The target was tRNA dimethylallyltransferase from Actinomycetota.

Target sequence: MSAPAVVALFGPTGVGKTAVAIELADLLRARGEDPVAVNCDSLQVYAGLERLTGAATAAERARLEHRLLGFVPVTDDFSVGDYMPLAHAEIDAALAAGRLPIVVGGTGLYLRAALADLSLERVPSGSSESELWSPQTRHPTAIFGLTMERAALYERIDARVEAIVAAGAGEEVEAARALGPGRTAAKALGFRELPAGDLDTMKRRSRNYARRQLTWMRKLPAVTWVDVGDRPPGAVAAEIAAAL

Starting binder sequence: EANREGYRRLFDRLAEMVGASPEIIARFDAAIAAKDWYGVTNVIEELRYQVWELEDETPAGDENADETLLDRVM

In silico complex, binder last:
């Protein structure tokens, strides 16, 4: 089995993707690889909303370099059309430098845009599927989807909402609102709910977001499913590393 | 071509589900005609967000359902 050029780590909010990616990066370095994470979460691109969106912290980024994280001004609209060429450039630059890009996130459309070329005019003859659901990728890619029992996932999501509020996400939203947020940054989970003090709605919307991310996982071709269970991130990462 | 047909089918399903505006329909048609695949994917993303808002307005009991509105489209 030939080694992939790109690794993708996909999963719903709350599943622990960042912690797993960091542990995986440590294991890959022990094998002589040089990993770099490329973000594919559409909400984590905004500078100044890192706490609200749960983007990798400075400490986490010190353990694994992340690209396309926290770089879009909250005043700008940003969409998959803006994202795709940036993701391709980051992945291609990493490969040209002899690094192993790890595409990490939970936005299914962004994942497909990063791994494939959704702007292609030509799709294999005889296919009835759009590039969105095609198994084709720009580079040899191994895709891992993180799962866990639904009720446990929802408990983690609810707890995470409490934690990000305690960590100062409300102040982030206030600052972003003062700057005049663009339409797409204003769609971040909690952006509308925190000023209103409506954590119940924020939790419900966050759980619904996870359900939509799981929908994409079920439709993605060639995904290797990894059940997180109660396992620490290192054990999950070891399973992924063994499949590489 | 298959790529155009695939995007058309996805767009039509999303548009019917949310009752897409004439402006969005015109934007999609123009992007398809111009072979502006970045524009095509941006319109699809905009409709997907509208599906998300529709799902978010669903009563709380639906949050435990395995199937989302998006599953029916995809």
């Amino acid at each position: 089995m030939s080694a992939p050029a790109v690794v993708a780590l996909f999963g719903p909010t709350g599943v622990g993707k960042t912690a797993v990616a960091i542990e995986l990066a440590d294991l890959l370095r022990a094998r002589g690889e040089d990993p770099v994470a490329v973000n594919c979460d559409s909400l984590q691109v905004y500078a100044g909303l890192e706490r609200l969106t749960g983007a990798a912290t400075a400490a986490e980024r010190a353990r694994l370099e992340h690209r396309l994280l926290g770089f879009v001004p909250v005043t700008d609209d940003f969409s998959v059309g803006d994202y795709m060429p940036l993701a391709h450039a980051e992945i291609d630059a990493a490969l040209a430098a002899g690094r192993l890009p790890i595409v990490v996130g939970g936005t299914g459309l962004y994942l497909r845009a990063a791994l494939a070329d959704l702007s292609l005019e030509r799709v294999p003859s005889g296919s009835s599927e759009s590039e969105l659901w095609s198994p084709q990728t720009r580079h040899p890619t191994a895709i891992f989807g993180l799962t866990m029992e639904r009720a446990a996932l929802y408990e983690r999501i609810d707890a995470r909402v409490e934690a990000i509020v305690a960590a100062g996400a409300g102040e982030e939203v206030e600052a972003a609102r003062a700057l005049g947020p663009g339409r797409t940054a204003a769609k971040a989970l909690g952006f509308r709910e925190l000023p209103a003090g409506d954590l119940d709605t924020m939790k419900r919307r966050s759980r619904n977001y996870a359900r939509r991310q799981l929908t994409w996982m079920r439709k993605l071709p060639a995904v290797t499913w990894v059940d997180v269970g109660d396992r620490p991130p290192g054990a999950v990462a070891a399973e992924i590393a063994a499949a590489l | 071509e298959a790529n155009r047909e695939g995007y058309r089918r996805l767009f039509d399903r999303l548009a019917e589900m949310v009752g897409a505006s004439p402006e969005i329909i015109a934007r999609f048609d123009a992007a398809i005609a111009a072979k502006d695949w970045y524009g095509v994917t941006n319109v699809i993303e905009e409709l997907r967000y509208q599906v998300w808002e529709l799902e978010d307005e669903t009563p709380a009991g639906d949050e435990n359902a395995d199937e989302t509105l998006l599953d029916r489209v995809m």

All structures and binding outcomes described here were computed, not measured.

## Design 1: L10->K

Introduced into the starting binder, L10->K was a predicted setback for binding. In helix 1, L10 had rested against target W133. The variant could not be placed reliably, but a charged lysine plausibly suited that aromatic surface less well than leucine. The starting binder remained the incumbent.

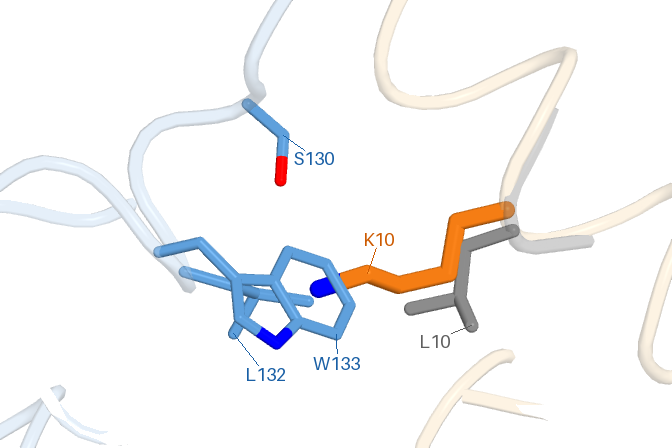
L10->K overlaid on the earlier pose, with the old side chain gray, the new one orange and target S130, L132 and W133 blue. Dashes in these pictures mark polar contacts in a single prediction; a bond that most other predictions lack is treated as absent in the text.

## Design 2: T41->R

The prediction for T41->R was reduced affinity, and the edit was dropped. T41, in helix 3, had packed against target L118. No dependable pose emerged; a long, charged arginine may have been hard to accommodate beside that leucine.

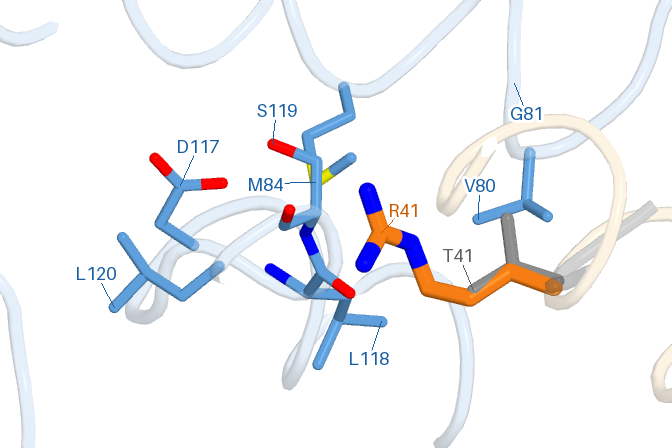
T41->R overlaid on the earlier pose, near target M84, L118 and S119.

## Design 3: E1->N and L10->I

Per the model, E1->N with L10->I probably did not alter affinity. The binder's terminal E1 had only grazed target E121, whereas N1 hydrogen-bonded to the backbone of target L120 and R122. I10 kept the contact with target W133 and added L132, consistent with a preference for a hydrophobic residue there. Other contacts came and went, and neither edit was kept.

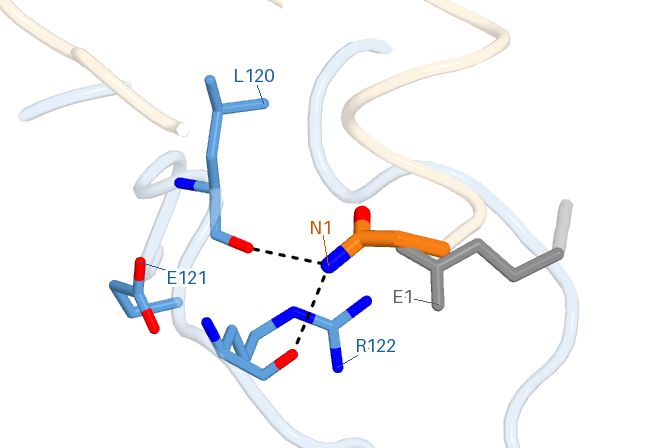
E1->N beside target L120, E121 and R122.

## Design 4: Y7->M and W37->Q

Introduced together, Y7->M and W37->Q set back predicted binding and were discarded. Y7 in helix 1 had hydrogen-bonded to the backbone of target L118. W37 in helix 3 had bonded to that of target S119 and lain against S119 and E121. Both aromatic rings were removed, but the variant's placement was uncertain and neither edit could be blamed alone.

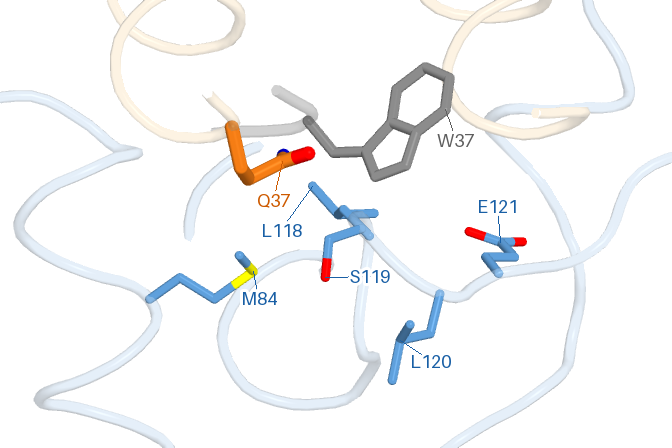
W37->Q near target L118, S119 and E121.

## Design 5: N3->E

N3->E was modelled as affinity-reducing and was not retained. In helix 1, N3 had hydrogen-bonded to the backbone of target L120 and E131 and touched V123. Glutamate lacks the amide's hydrogen-bond donor and would bring negative charge near target E131, a possible explanation in the absence of a trustworthy pose.

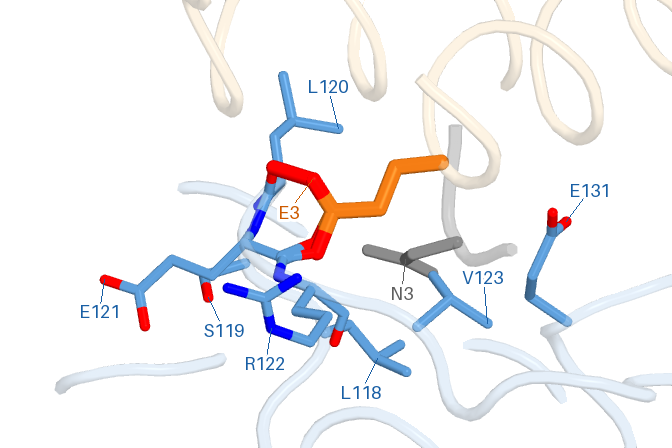
N3->E among target L120, V123 and E131.

## Design 6: E55->W

According to the model, E55->W probably lowered affinity, so the incumbent stood. E55, in helix 3, had packed against target R212 and formed a salt bridge with it. The new contacts were unresolved, but neutral tryptophan could not have preserved that charge pairing.

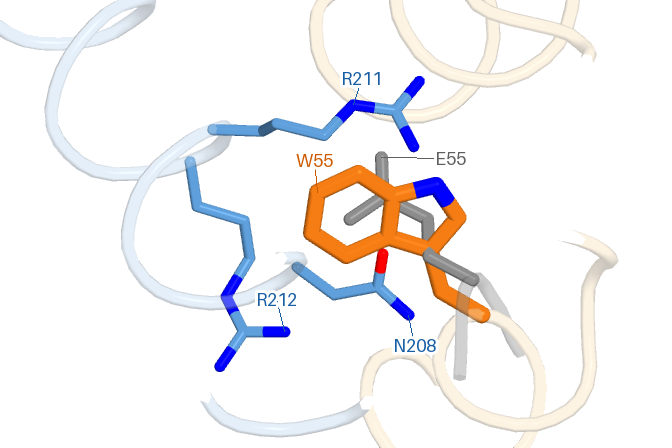
E55->W near target N208, R211 and R212.

## Design 7: D56->E

In this binder, D56->E was a setback for computed binding and was left behind. D56 in helix 3 had formed salt bridges with target R205 and R212 and hydrogen bonds with N208 and, through its own backbone, R204. No reliable complex was obtained. Because glutamate kept the charge, the result suggested that this network depended on aspartate's shorter reach.

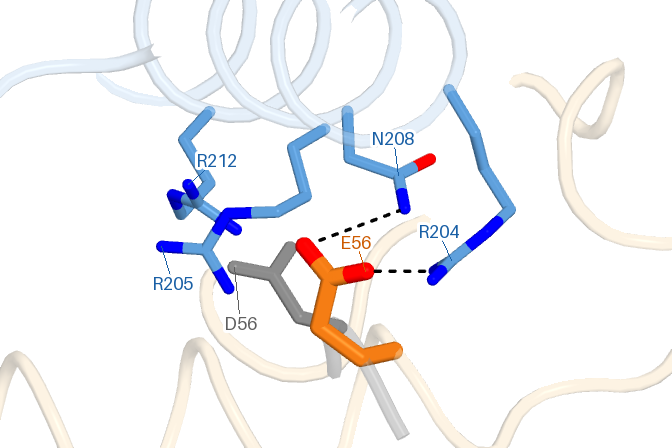
D56->E among target R204, R205, N208 and R212.

## Design 8: A2->G

A2->G was predicted to be strongly affinity-enhancing, and the variant became the incumbent. In the N-terminal loop, A2 had skirted target V123, S127 and E129, and G2 only brushed P124 and S130, so direct contacts did not explain the gain. The binder's neighbouring N3, however, gained packing with target L118 and R122 and a hydrogen bond to the D117 backbone. Glycine's flexibility may have let the terminus settle more closely.

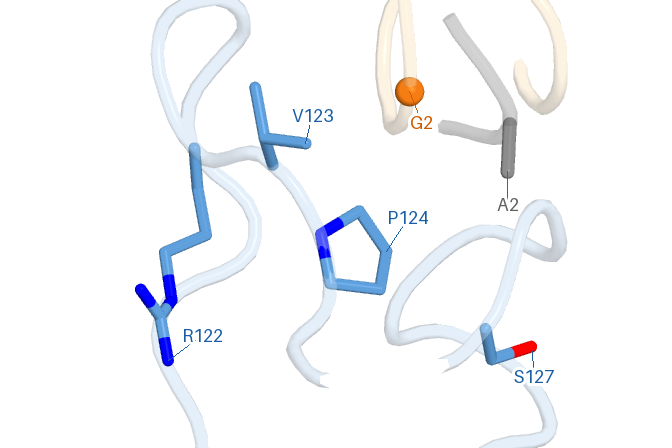
A2->G near target R122, V123, P124 and S127.

## Design 9: W37->S

Per the model, W37->S probably weakened affinity, and it was set aside. In the incumbent, W37 had covered target G81, M84, L118, S119 and L120. Serine offered only a hydrogen bond to the backbone of target L120, apparently too little return for leaving a largely nonpolar patch uncovered.

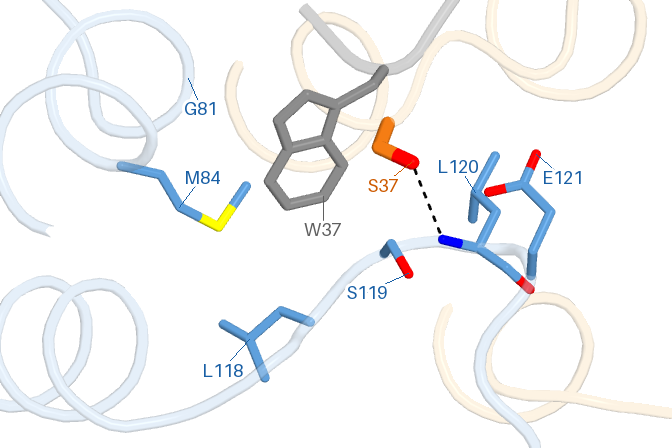
W37->S facing target M84, L118, S119 and L120.

## Design 10: W37->I

Introduced into the incumbent, W37->I was a large improvement in predicted binding and was carried forward. Isoleucine gave up target G81 and M84 but stayed against L118, S119 and L120. The binder's N3 and Y7 also gained hydrogen bonds to the side chain of target E131. Taken with the serine result, this suggested that position 37 needed hydrophobic packing, preferably from something more compact than tryptophan.

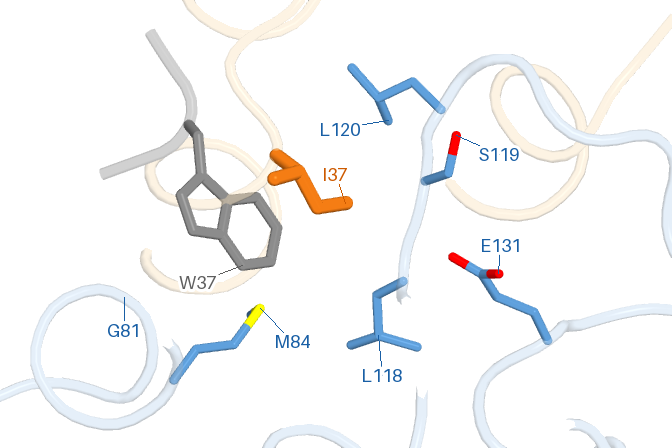
W37->I with target L118, S119, L120 and E131.

## Design 11: I37->R and D71->L

The prediction for I37->R with D71->L was sharply reduced affinity, and both were rejected. Arginine put a charge where I37 had met target L118, S119 and L120, while leucine removed the helix 4 carboxylate that had paired with target R218. Either could have been costly; the variant had no credible pose, and the effects were not separated.

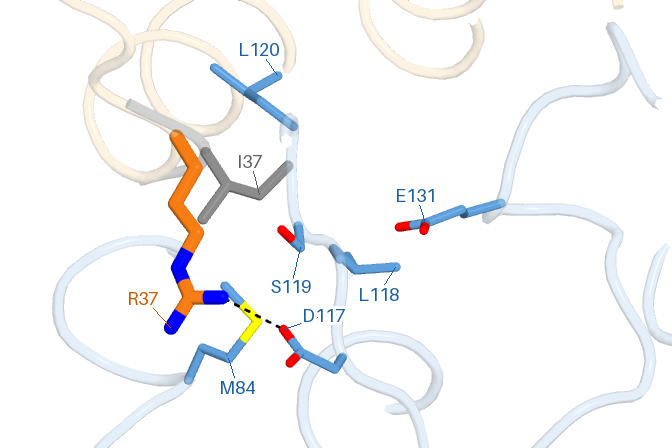
I37->R near target M84, L118 and L120.

## Design 12: Y38->H and E63->W

By the model's estimate, Y38->H with E63->W probably left affinity unchanged. In helix 3, H38 retained tyrosine's contacts with target G81 and M84 but not P85. The binder's loop residue E63 had formed a salt bridge with target R207 and a backbone hydrogen bond with Y154, whereas W63 scarcely reached target R211. New contacts elsewhere, including a hydrogen bond from binder Y49 to target S42, may have compensated. The incumbent was retained.

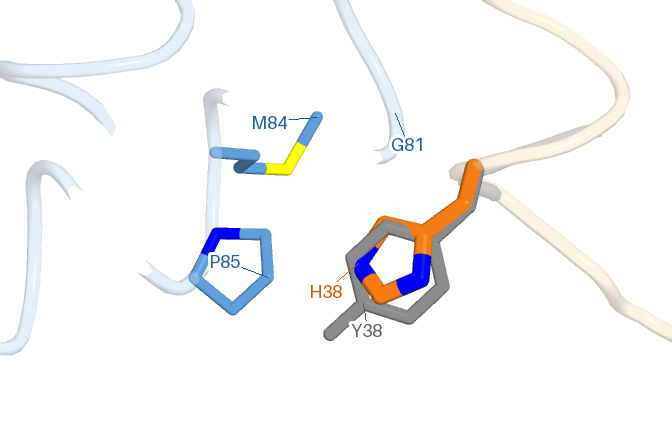
Y38->H beside target G81, M84 and P85.

## Design 13: W52->E and M74->F

Made together, W52->E and M74->F improved predicted binding and gave a new incumbent. In helix 3, W52 had lain against target Y209 and R212; E52 lost the former but added a salt bridge to the latter. The previous incumbent's terminal M74 had made only a backbone hydrogen bond to target K219. F74 kept it and nestled against target W133, T215, W216 and K219. Charge pairing, aromatic packing or both could have accounted for the gain.

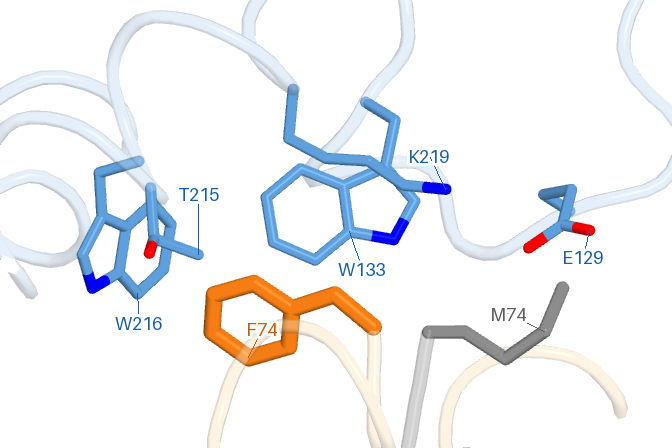
M74->F among target W133, T215, W216 and K219.

## Design 14: D36->L

D36->L was computed to be affinity-neutral and was not adopted. Both aspartate and leucine at this loop position made only glancing contact with target L120, which probably explained the indifference.

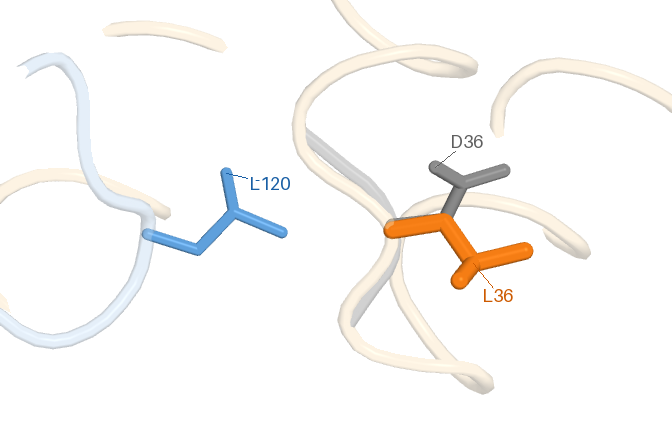
D36->L near target L120.

## Design 15: N42->K

Per the model, N42->K probably lowered affinity, leaving the incumbent in place. N42 in helix 3 had hydrogen-bonded to the backbone of target G81, whereas lysine merely leaned on target S79. The binder's E45 also lost its hydrogen bond and packing with target Y110, suggesting that the longer, charged side chain disturbed its surroundings.

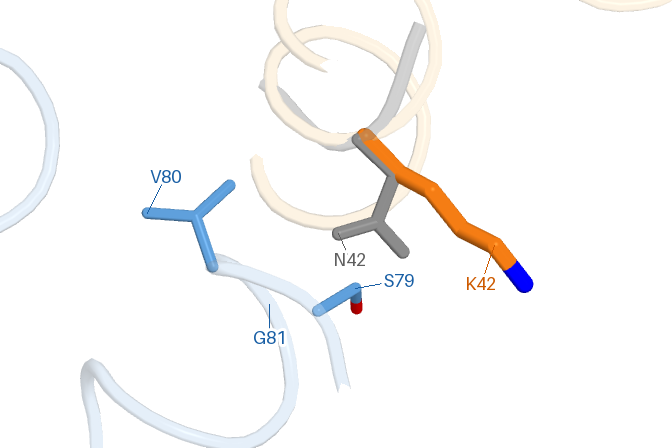
N42->K beside target S79, V80 and G81.

## What the predictions favored

The best binder overall was design 13, which carried A2->G, W37->I, W52->E and M74->F and was predicted to bind far better than the start.

Final sequence: EGNREGYRRLFDRLAEMVGASPEIIARFDAAIAAKDIYGVTNVIEELRYQVEELEDETPAGDENADETLLDRVF

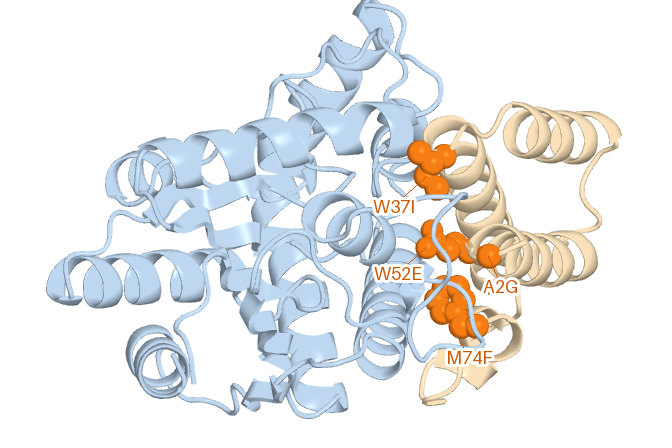
The final complex, with the target pale blue, the binder pale orange and side chains differing from the start as orange spheres.

Along the target's L118 to W133 stretch, the predictions favored a binder with glycine at position 2, a hydrogen-bonding asparagine at 3, an aliphatic residue at 10 and a compact hydrophobe at 37. In helix 3, threonine at 41 and asparagine at 42 fared better than long, basic replacements, while E45 engaged target V80 and Y110.

The basic surface around target R205 and R212 was best met by acidic side chains at binder positions 55 and 56, specifically aspartate at 56. Acids at 52 and 71, and phenylalanine at 74 against target W133 and W216, were supported only by paired edits. The predictions argued against charge at binder positions 3, 10, 41 and 42, against serine and possibly arginine at 37, and against trading the salt bridge at 55 for aromatic bulk.